The target is a PRC-barrel domain containing protein from Halobacteriales. Its site spans a face of short strands, the adjoining loops and the edge of a small helix.

Target sequence: MAEPITEADQGKQVVGQDGESIGTIMKVDQGVAHVNLDSDLPESVKQRFDWGDQDDYTLQETDVESVTDNEVVISPGRE

Starting design, a 90-residue helical minibinder: SERVAKRILNNFAQRVRQAVPEEERSELMSKTHDAFQDIKKRYKDPLEIFREYIKELREIAEEFPDAREELEALIRELEEEYERLRRRRQ

Modelled complex:
């Protein structure tokens, strides 16, 4: 079941299920997280989440596997 | 230049996570993000984007005294990139 994501999660690190760093949550608006991607993020990771060369990278609540005090763990996008 | 600005903002976010009280962290992150997105919509020239964003960040720093050091570091990094871009323009 998808975890809700709220304004309280702003500032948390976004990680993959293997712990790899993806980026940082800058803002959450109505369950949509705006993420500033790590500068060295592989292109294959961007494609998994349909994050091409967009100006604003987003996660939906359905992308979120779990939320901890320090991290938001995201589901794999495309397998 | 936008790629550099995003790297600088990522550094800022990490400093905020480490140093800014949790109660202020959420609002601070939201305001800095919104300001950057707003300015990118209003201006196309990278020099204008950096100049206007730096001005907005100085105002935000007055609102968040517990994050002043983090915001001043962000501003310094952006000013350095602004100066690099300005020198290239000439």
């Amino acid at each position: 079941m998808a975890e809700p994501i709220t304004e309280a999660d702003q500032g948390k690190q976004v990680v993959g299920q293997d712990g790899e760093s993806i980026g940082t949550i800058m803002k959450v608006d109505q369950g949509v997280a705006h993420v500033n991607l790590d500068s060295d993020l592989p292109e294959s990771v961007k494609q998994r989440f349909d994050w091409g060369d967009q100006d604003d990278y987003t996660l939906q609540e359905t992308d979120v596997e779990s939320v901890t005090d320090n991290e938001v763990v995201i589901s794999p996008g495309r397998e | 230049s936008e790629r550099v600005a995003k790297r600088i903002l990522n550094n800022f976010a990490q400093r905020v996570r480490q140093a800014v009280p949790e109660e202020e962290r959420s609002e601070l992150m939201s305001k800095t993000h919104d300001a950057f997105q707003d300015i990118k919509k209003r201006y196309k020239d990278p020099l204008e984007i950096f100049r206007e964003y730096i001005k907005e960040l100085r105002e935000i720093a007055e609102e968040f005294p517990d994050a002043r050091e983090e915001l001043e570091a962000l501003i310094r990094e952006l000013e350095e990139e602004y100066e690099r871009l300005r020198r290239r323009r000439q």

Nothing was tested at the bench, so all structures and binding effects here are a model's predictions. Every swap was in the binder.

## Candidate 1

Leu9 to His, Met29 to Phe, Ser30 to Asp and Asp34 to Asn came together. Leu9 had grazed the target's Asn36, Met29 lay against its Met26, Ser30 brushed that area, and Asp34 paired with its Lys27. With these in place, predicted binding fell. No reliable pose emerged, leaving the cause unresolved.

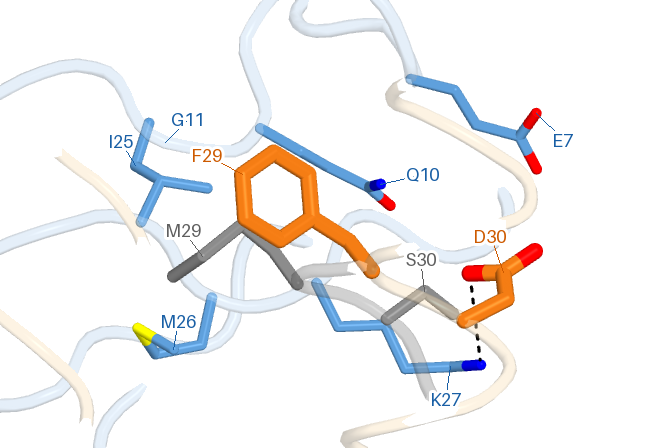
Met29 to Phe and Ser30 to Asp near target Gln10, Met26 and Lys27, with old side chains gray, new ones orange and target residues blue. Each close-up shows one of several predicted models, with close polar atoms joined by dashes; some don't hold up in repeat predictions, and the text doesn't count them.

## Candidate 2

Arg17 to Leu replaced a first-helix residue resting on the target's Gly11 and Lys12. Taken on its own, it appeared to disfavor modelled binding. The binder could not be placed with confidence; a shorter, branched side chain may fit this spot poorly.

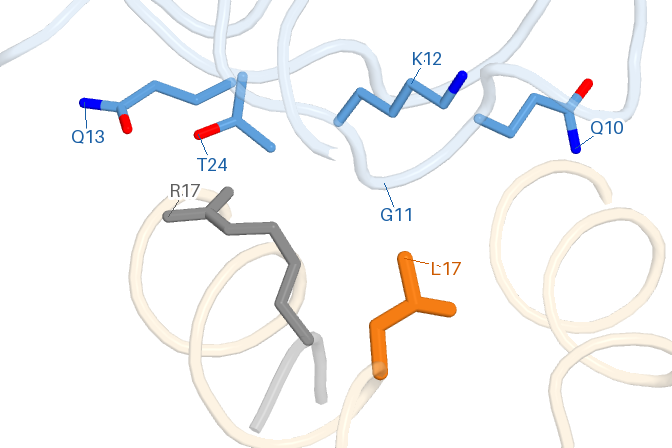
Arg17 to Leu, overlaid on the earlier pose, near target Gly11 and Lys12.

## Candidate 3

His33 to Trp changed a second-helix residue touching the target's Met26, Lys27 and His34. This variant brought a predicted gain in affinity and became the best design so far. Trp33 lay against the target's Met26 and Asn36, its larger ring probably burying more of the methionine.

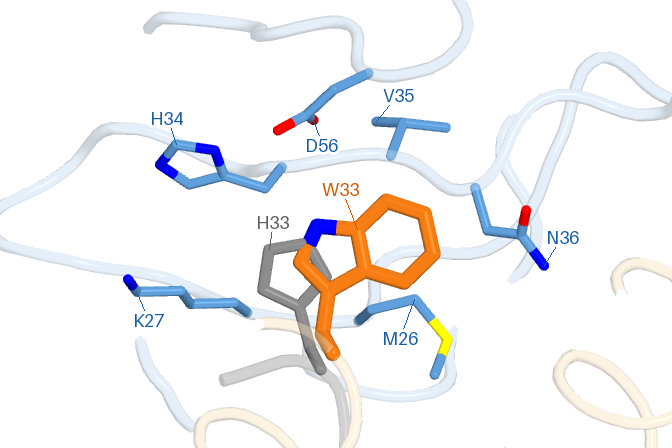
His33 to Trp among target Met26, Lys27, His34 and Asn36.

## Candidate 4

Ala13 to Leu accompanied Arg17 to Gln. Ala13 had touched the target's Met26, while Arg17 now hydrogen-bonded to the backbone of the target's Ala8, Gln10 and Asp69. Computed binding fell, and the pose was uncertain. Crowding at position 13 or the loss of arginine's bonds could be responsible.

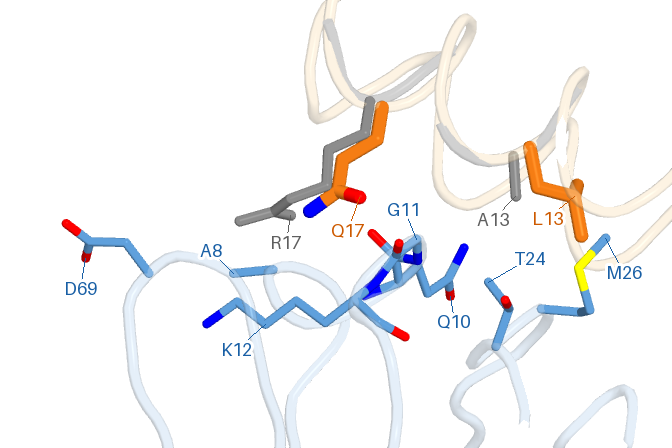
Arg17 to Gln and Ala13 to Leu, overlaid on the earlier pose, near target Gly11, Met26 and Asp69.

## Candidate 5

Trp33 to Arg removed the ring covering the target's Met26 and Asn36. Alone, it appeared to disfavor predicted binding strongly. No dependable pose remained. A flexible, charged side chain is probably a poor cover for methionine, especially near the target's positive Lys27.

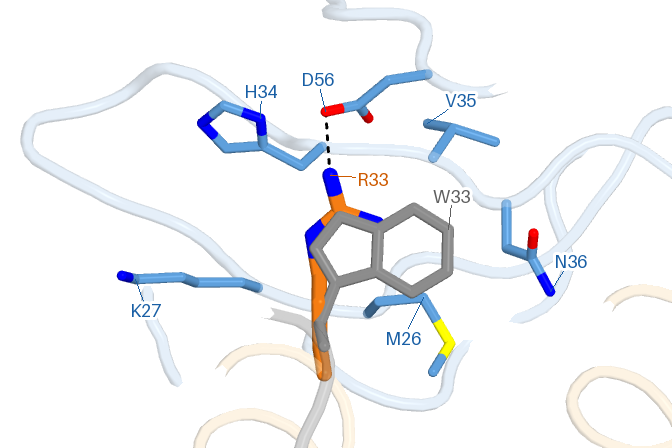
Trp33 to Arg beside target Met26, Lys27 and Asn36.

## Candidate 6

Met29 to Leu altered a second-helix contact with the target's Gln10 and Met26. The result was a predicted gain in affinity, and the swap was kept. Leu29 held the same partners, while the binder's Ser30 gained a hydrogen bond to target Gln10 and its Ser26 lost one to target Glu7. Leucine may fill the space with less flexibility to surrender.

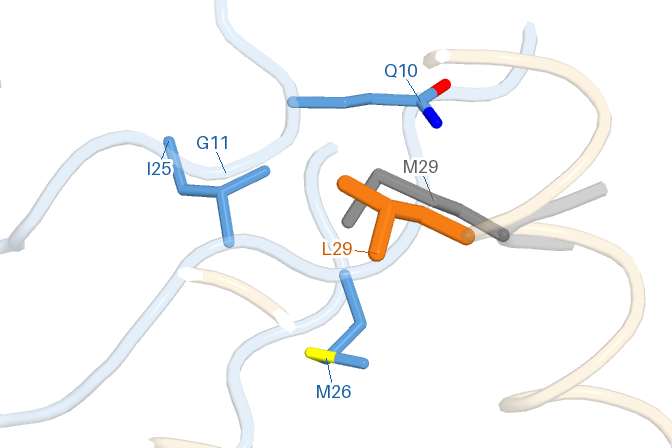
Met29 to Leu against target Gln10 and Met26.

## Candidate 7

Leu29 to His put a polar ring where leucine had met the target's Gln10 and Met26. With it in place, modelled binding fell. His29 reached only Gln10, suggesting that nonpolar contact with the methionine mattered.

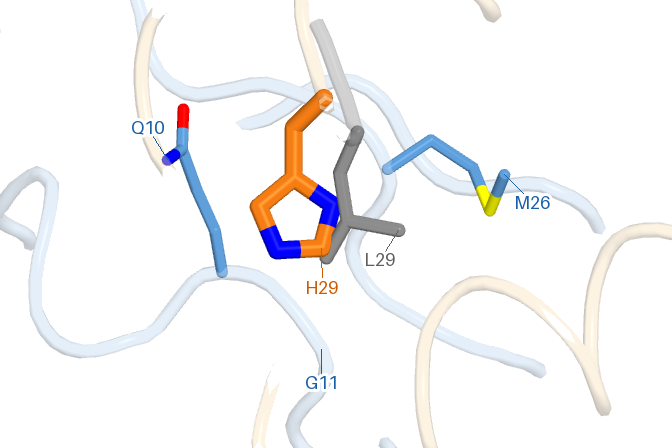
Leu29 to His near target Gln10 and Met26.

## Candidate 8

Arg3 to Thr, Leu9 to His, Asn10 to Ser and Trp33 to Ile were combined. Arg3 had touched the target's Ser39, Asn10 had hydrogen-bonded to its Thr24, Asn36 and Asp38, and Trp33 had covered its Met26 and Asn36, which Leu9 skimmed. Together they appeared strongly unfavorable to predicted binding. The pose was unresolved, and no single swap could be blamed.

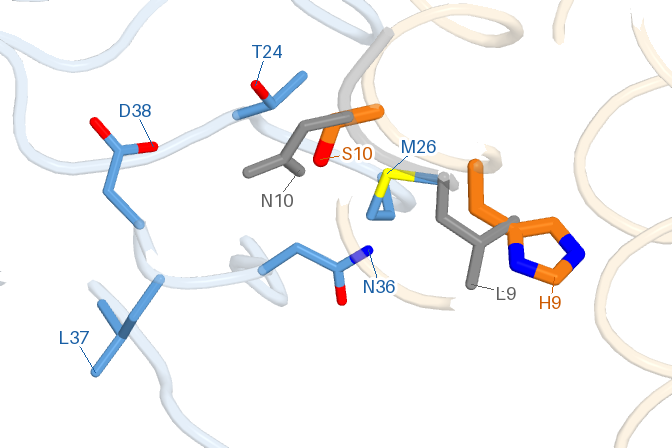
Asn10 to Ser and Leu9 to His near target Thr24, Asn36 and Asp38.

## Candidate 9

Arg17 to Asn shortened the side chain that reached the backbone of the target's Ala8, Gln10 and Asp69. This variant showed a computed loss in affinity. Asn17 touched and hydrogen-bonded to the target's Gly11 alone, and was probably too short to replace what arginine had supplied.

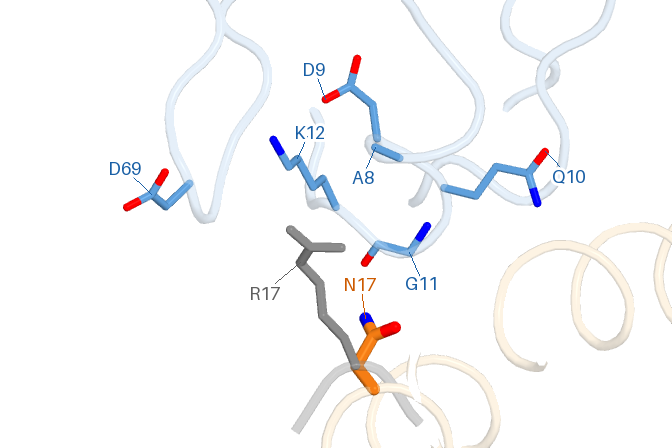
Arg17 to Asn near target Ala8, Gln10, Gly11 and Asp69.

## Candidate 10

Arg17 to Gln and Trp33 to Ala changed both the contact around the target's Gly11 and the cover over its Met26 and Asn36. Predicted binding fell sharply. Gln17 kept a bond to the target's Asp69 backbone. Ala33 touched only target Met26, from which the binder's Leu29 drew away. Thinner packing there plausibly contributed, though the swaps were not separated.

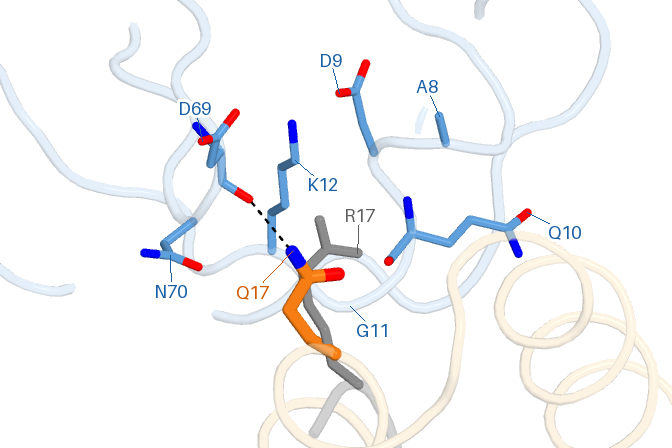
Arg17 to Gln near target Gly11, Lys12 and Asp69.

## Candidate 11

Leu29 to Gln introduced an amide where leucine had lain against the target's Gln10 and Met26. By itself, it appeared to disfavor modelled binding. Gln29 touched Met26 and hydrogen-bonded to its backbone but left Gln10. As with histidine, polarity seemed a poor trade for leucine's fit.

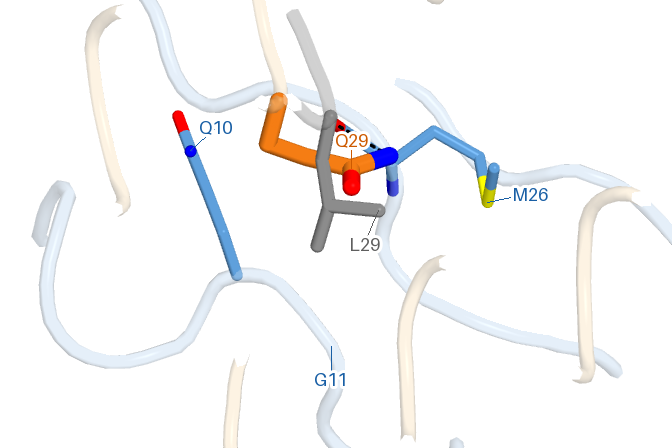
Leu29 to Gln near target Gln10 and Met26.

## Candidate 12

Lys6 to Thr changed a first-helix residue that touched the target's Asn36 and made a backbone hydrogen bond with it. Predicted affinity was essentially unchanged, and Lys6 stayed. Thr6 kept the bond and leaned on the target's Ser39. A bond made through the main chain presumably depends little on the side chain.

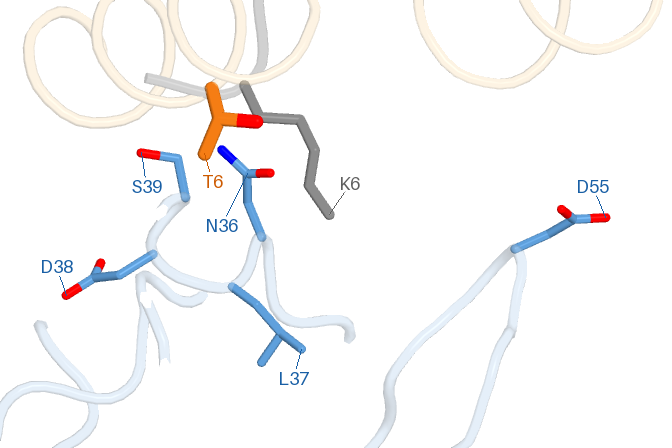
Lys6 to Thr beside target Asn36 and Ser39.

## Candidate 13

Ile8 to Met, Arg15 to Thr, Leu29 to Phe and Trp33 to His came together. The first two positions had no lasting target contact; the others both touched the target's Met26. Computed binding dropped steeply. Phe29 added the target's Gly11, His33 regained its original partners, and the binder's Ala13 left Met26. Undoing the earlier tryptophan gain likely explained part of the drop.

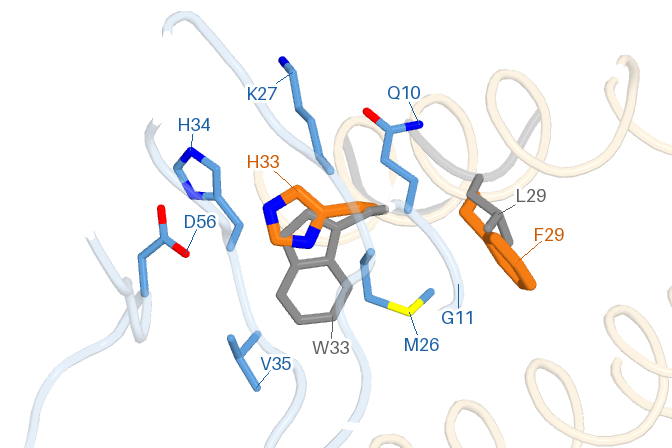
Trp33 to His and Leu29 to Phe around target Gly11, Met26 and His34.

## Candidate 14

Arg17 to Met was paired with Gln37 to Met. Arg17 had made its backbone bonds close to the target's like-charged Lys12, while Gln37, on the second helix, had no stable partner. The pair appeared to favor predicted binding, and both were carried forward.

Met17 rested on the target's Gly11, and Met37 reached its Asp55 and Asp56. Removing arginine's charge had not sufficed with leucine or asparagine, so the gain may have come from methionine's long, flexible shape at 17, the new loop contact at 37, or both.

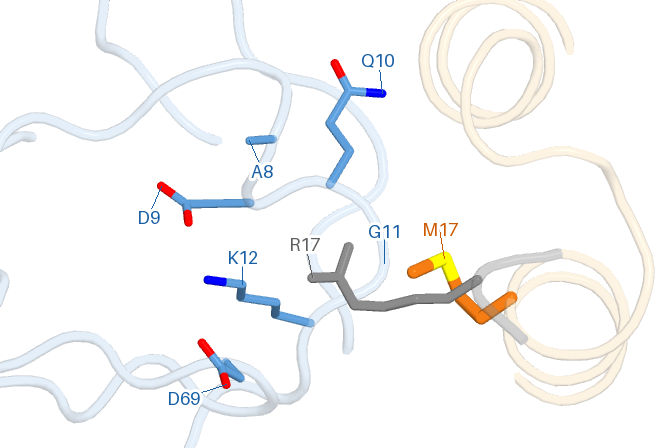
Arg17 to Met near target Gly11, Lys12 and Asp69.

## Candidate 15

Asn10 to Lys, Ser26 to Ala, Phe36 to Lys and Leu74 to Phe were combined. Asn10 had hydrogen-bonded to the target's Thr24, Asn36 and Asp38, and Ser26 to its Glu7 and Gln10; the other two had no persistent contact. Affinity was predicted to rise, making this the best design so far.

Lys10 formed a salt bridge with the target's Asp38 and a hydrogen bond to its Ser21. Ala26 kept the backbone bond to target Gln10, Lys36 grazed target Asn36, and Phe74 stayed off the interface. The binder's Leu9 also settled against target Met26 and Asn36. The charge pair was a plausible contributor, but was never isolated.

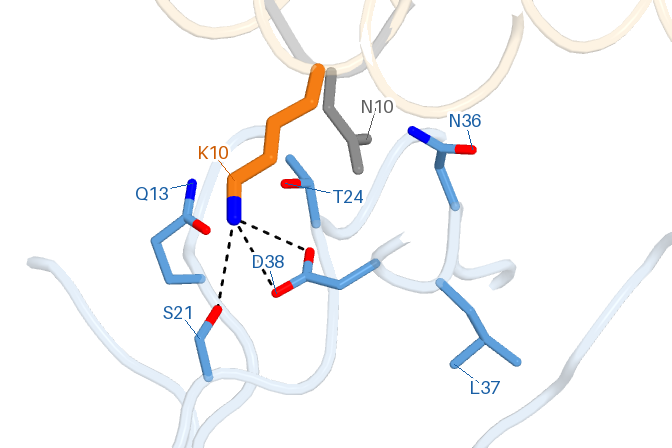
Asn10 to Lys near target Ser21, Thr24 and Asp38.

## Candidate 16

Arg3 to Gln, Ala13 to Met, Ser30 to Ala and Trp33 to Ile came together. Arg3 had met the target's Ser39, Ala13 its Met26, and Ser30 its Met26 and Lys27. Trp33 by now spanned the target's Met26, Lys27, His34, Val35, Asn36 and Asp56. Modelled binding fell heavily. No credible pose was found; losing the broad ring was a likely, unproven cause.

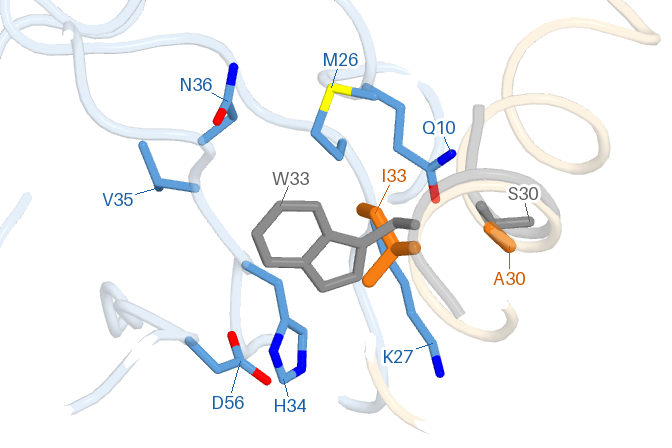
Trp33 to Ile and Ser30 to Ala, overlaid on the earlier pose, near target Met26, Lys27 and His34.

## Candidate 17

Thr32 to Ile changed a second-helix residue that only skimmed the target's Met26. Taken on its own, it appeared neutral for predicted binding and was not kept. Ile32 was equally marginal, probably too distant for its extra nonpolar surface to count.

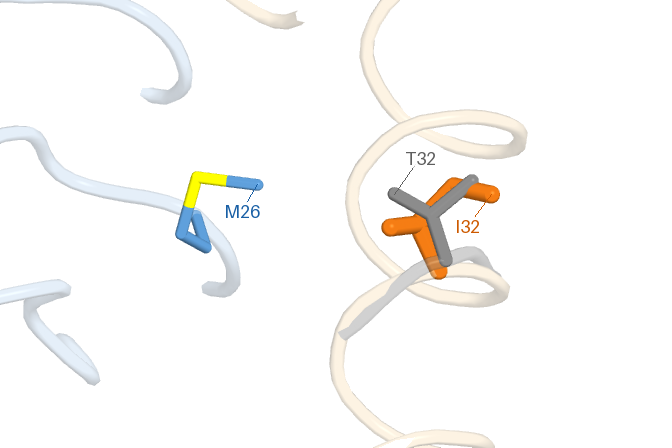
Thr32 to Ile near target Met26.

## Candidate 18

Glu2 to Asp, Lys6 to Met, Lys10 to Arg and Asp34 to Leu were combined. Glu2 had sat near the target's like-charged Asp55, and Lys6 by its Asn36 and Ser39. Lys10 and Asp34 had formed salt bridges with its Asp38 and Lys27, respectively. The variant showed a large computed loss in affinity. Asp2 lost contact and Met6 kept lysine's partners. Arg10 and Leu34 made neither salt bridge, which may together explain the loss.

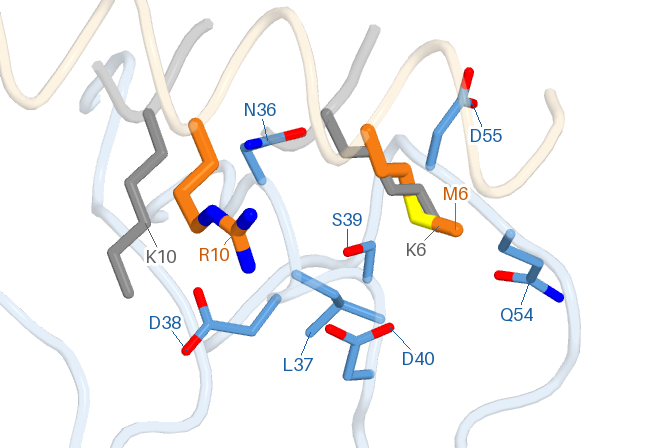
Lys10 to Arg and Lys6 to Met near target Asn36, Asp38 and Ser39.

## Candidate 19

Ala26 to Thr accompanied Met37 to Tyr. Ala26 had made a backbone bond with the target's Gln10, and Met37 had touched its Asp55 and Asp56. With both in place, predicted binding fell. Thr26 added contact with the target's Glu7, but Tyr37 reached only Asp56. The rigid ring may have suited the loop less well, though either swap could be responsible.

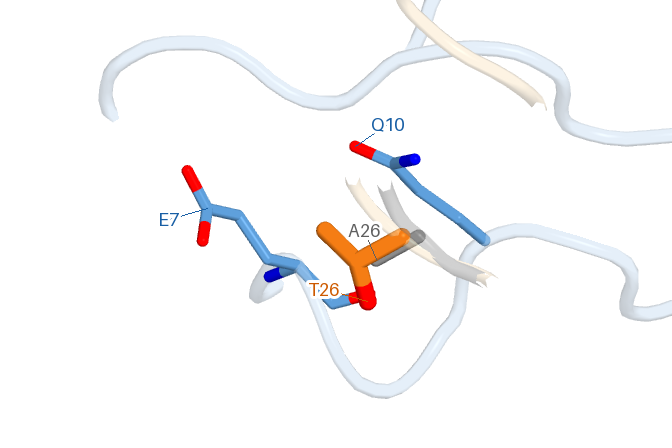
Ala26 to Thr beside target Glu7 and Gln10.

## What the predictions favor

Candidate 15 was the overall best, predicted to bind far better than the start, with a confidently modelled interface. It carried Lys10, Met17, Ala26, Leu29, Trp33, Lys36, Met37 and Phe74.

Final sequence: SERVAKRILKNFAQRVMQAVPEEERAELLSKTWDAKMDIKKRYKDPLEIFREYIKELREIAEEFPDAREELEAFIRELEEEYERLRRRRQ

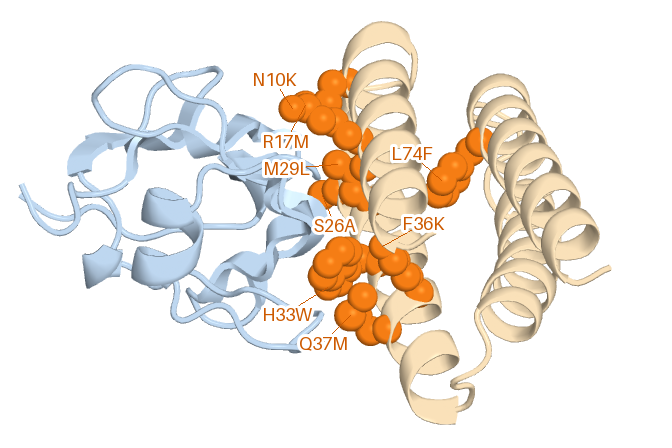
The final complex, with the target pale blue, the binder pale orange and side chains that differ from the start as orange spheres.

The predictions favored covering the target's Met26 with a broad aromatic ring at binder position 33 and a compact aliphatic side chain at 29. Trp33 and Leu29 each helped alone, and the binder's Leu9 and Ala13 completed that patch.

Support for the rim came from combined swaps and was less certain. It favored Lys10 facing the target's Asp38, Asp34 facing its Lys27, and flexible methionines at 17 and 37 against its Gly11 and its Asp55–Asp56 loop. The binder's Lys40 also paired with target Asp55. Binder positions 6 and 32 tolerated the single swaps tried.

The models argued against replacing Trp33, putting polar residues at 29, using leucine or asparagine at 17, or giving up the salt bridges at 10 and 34 together.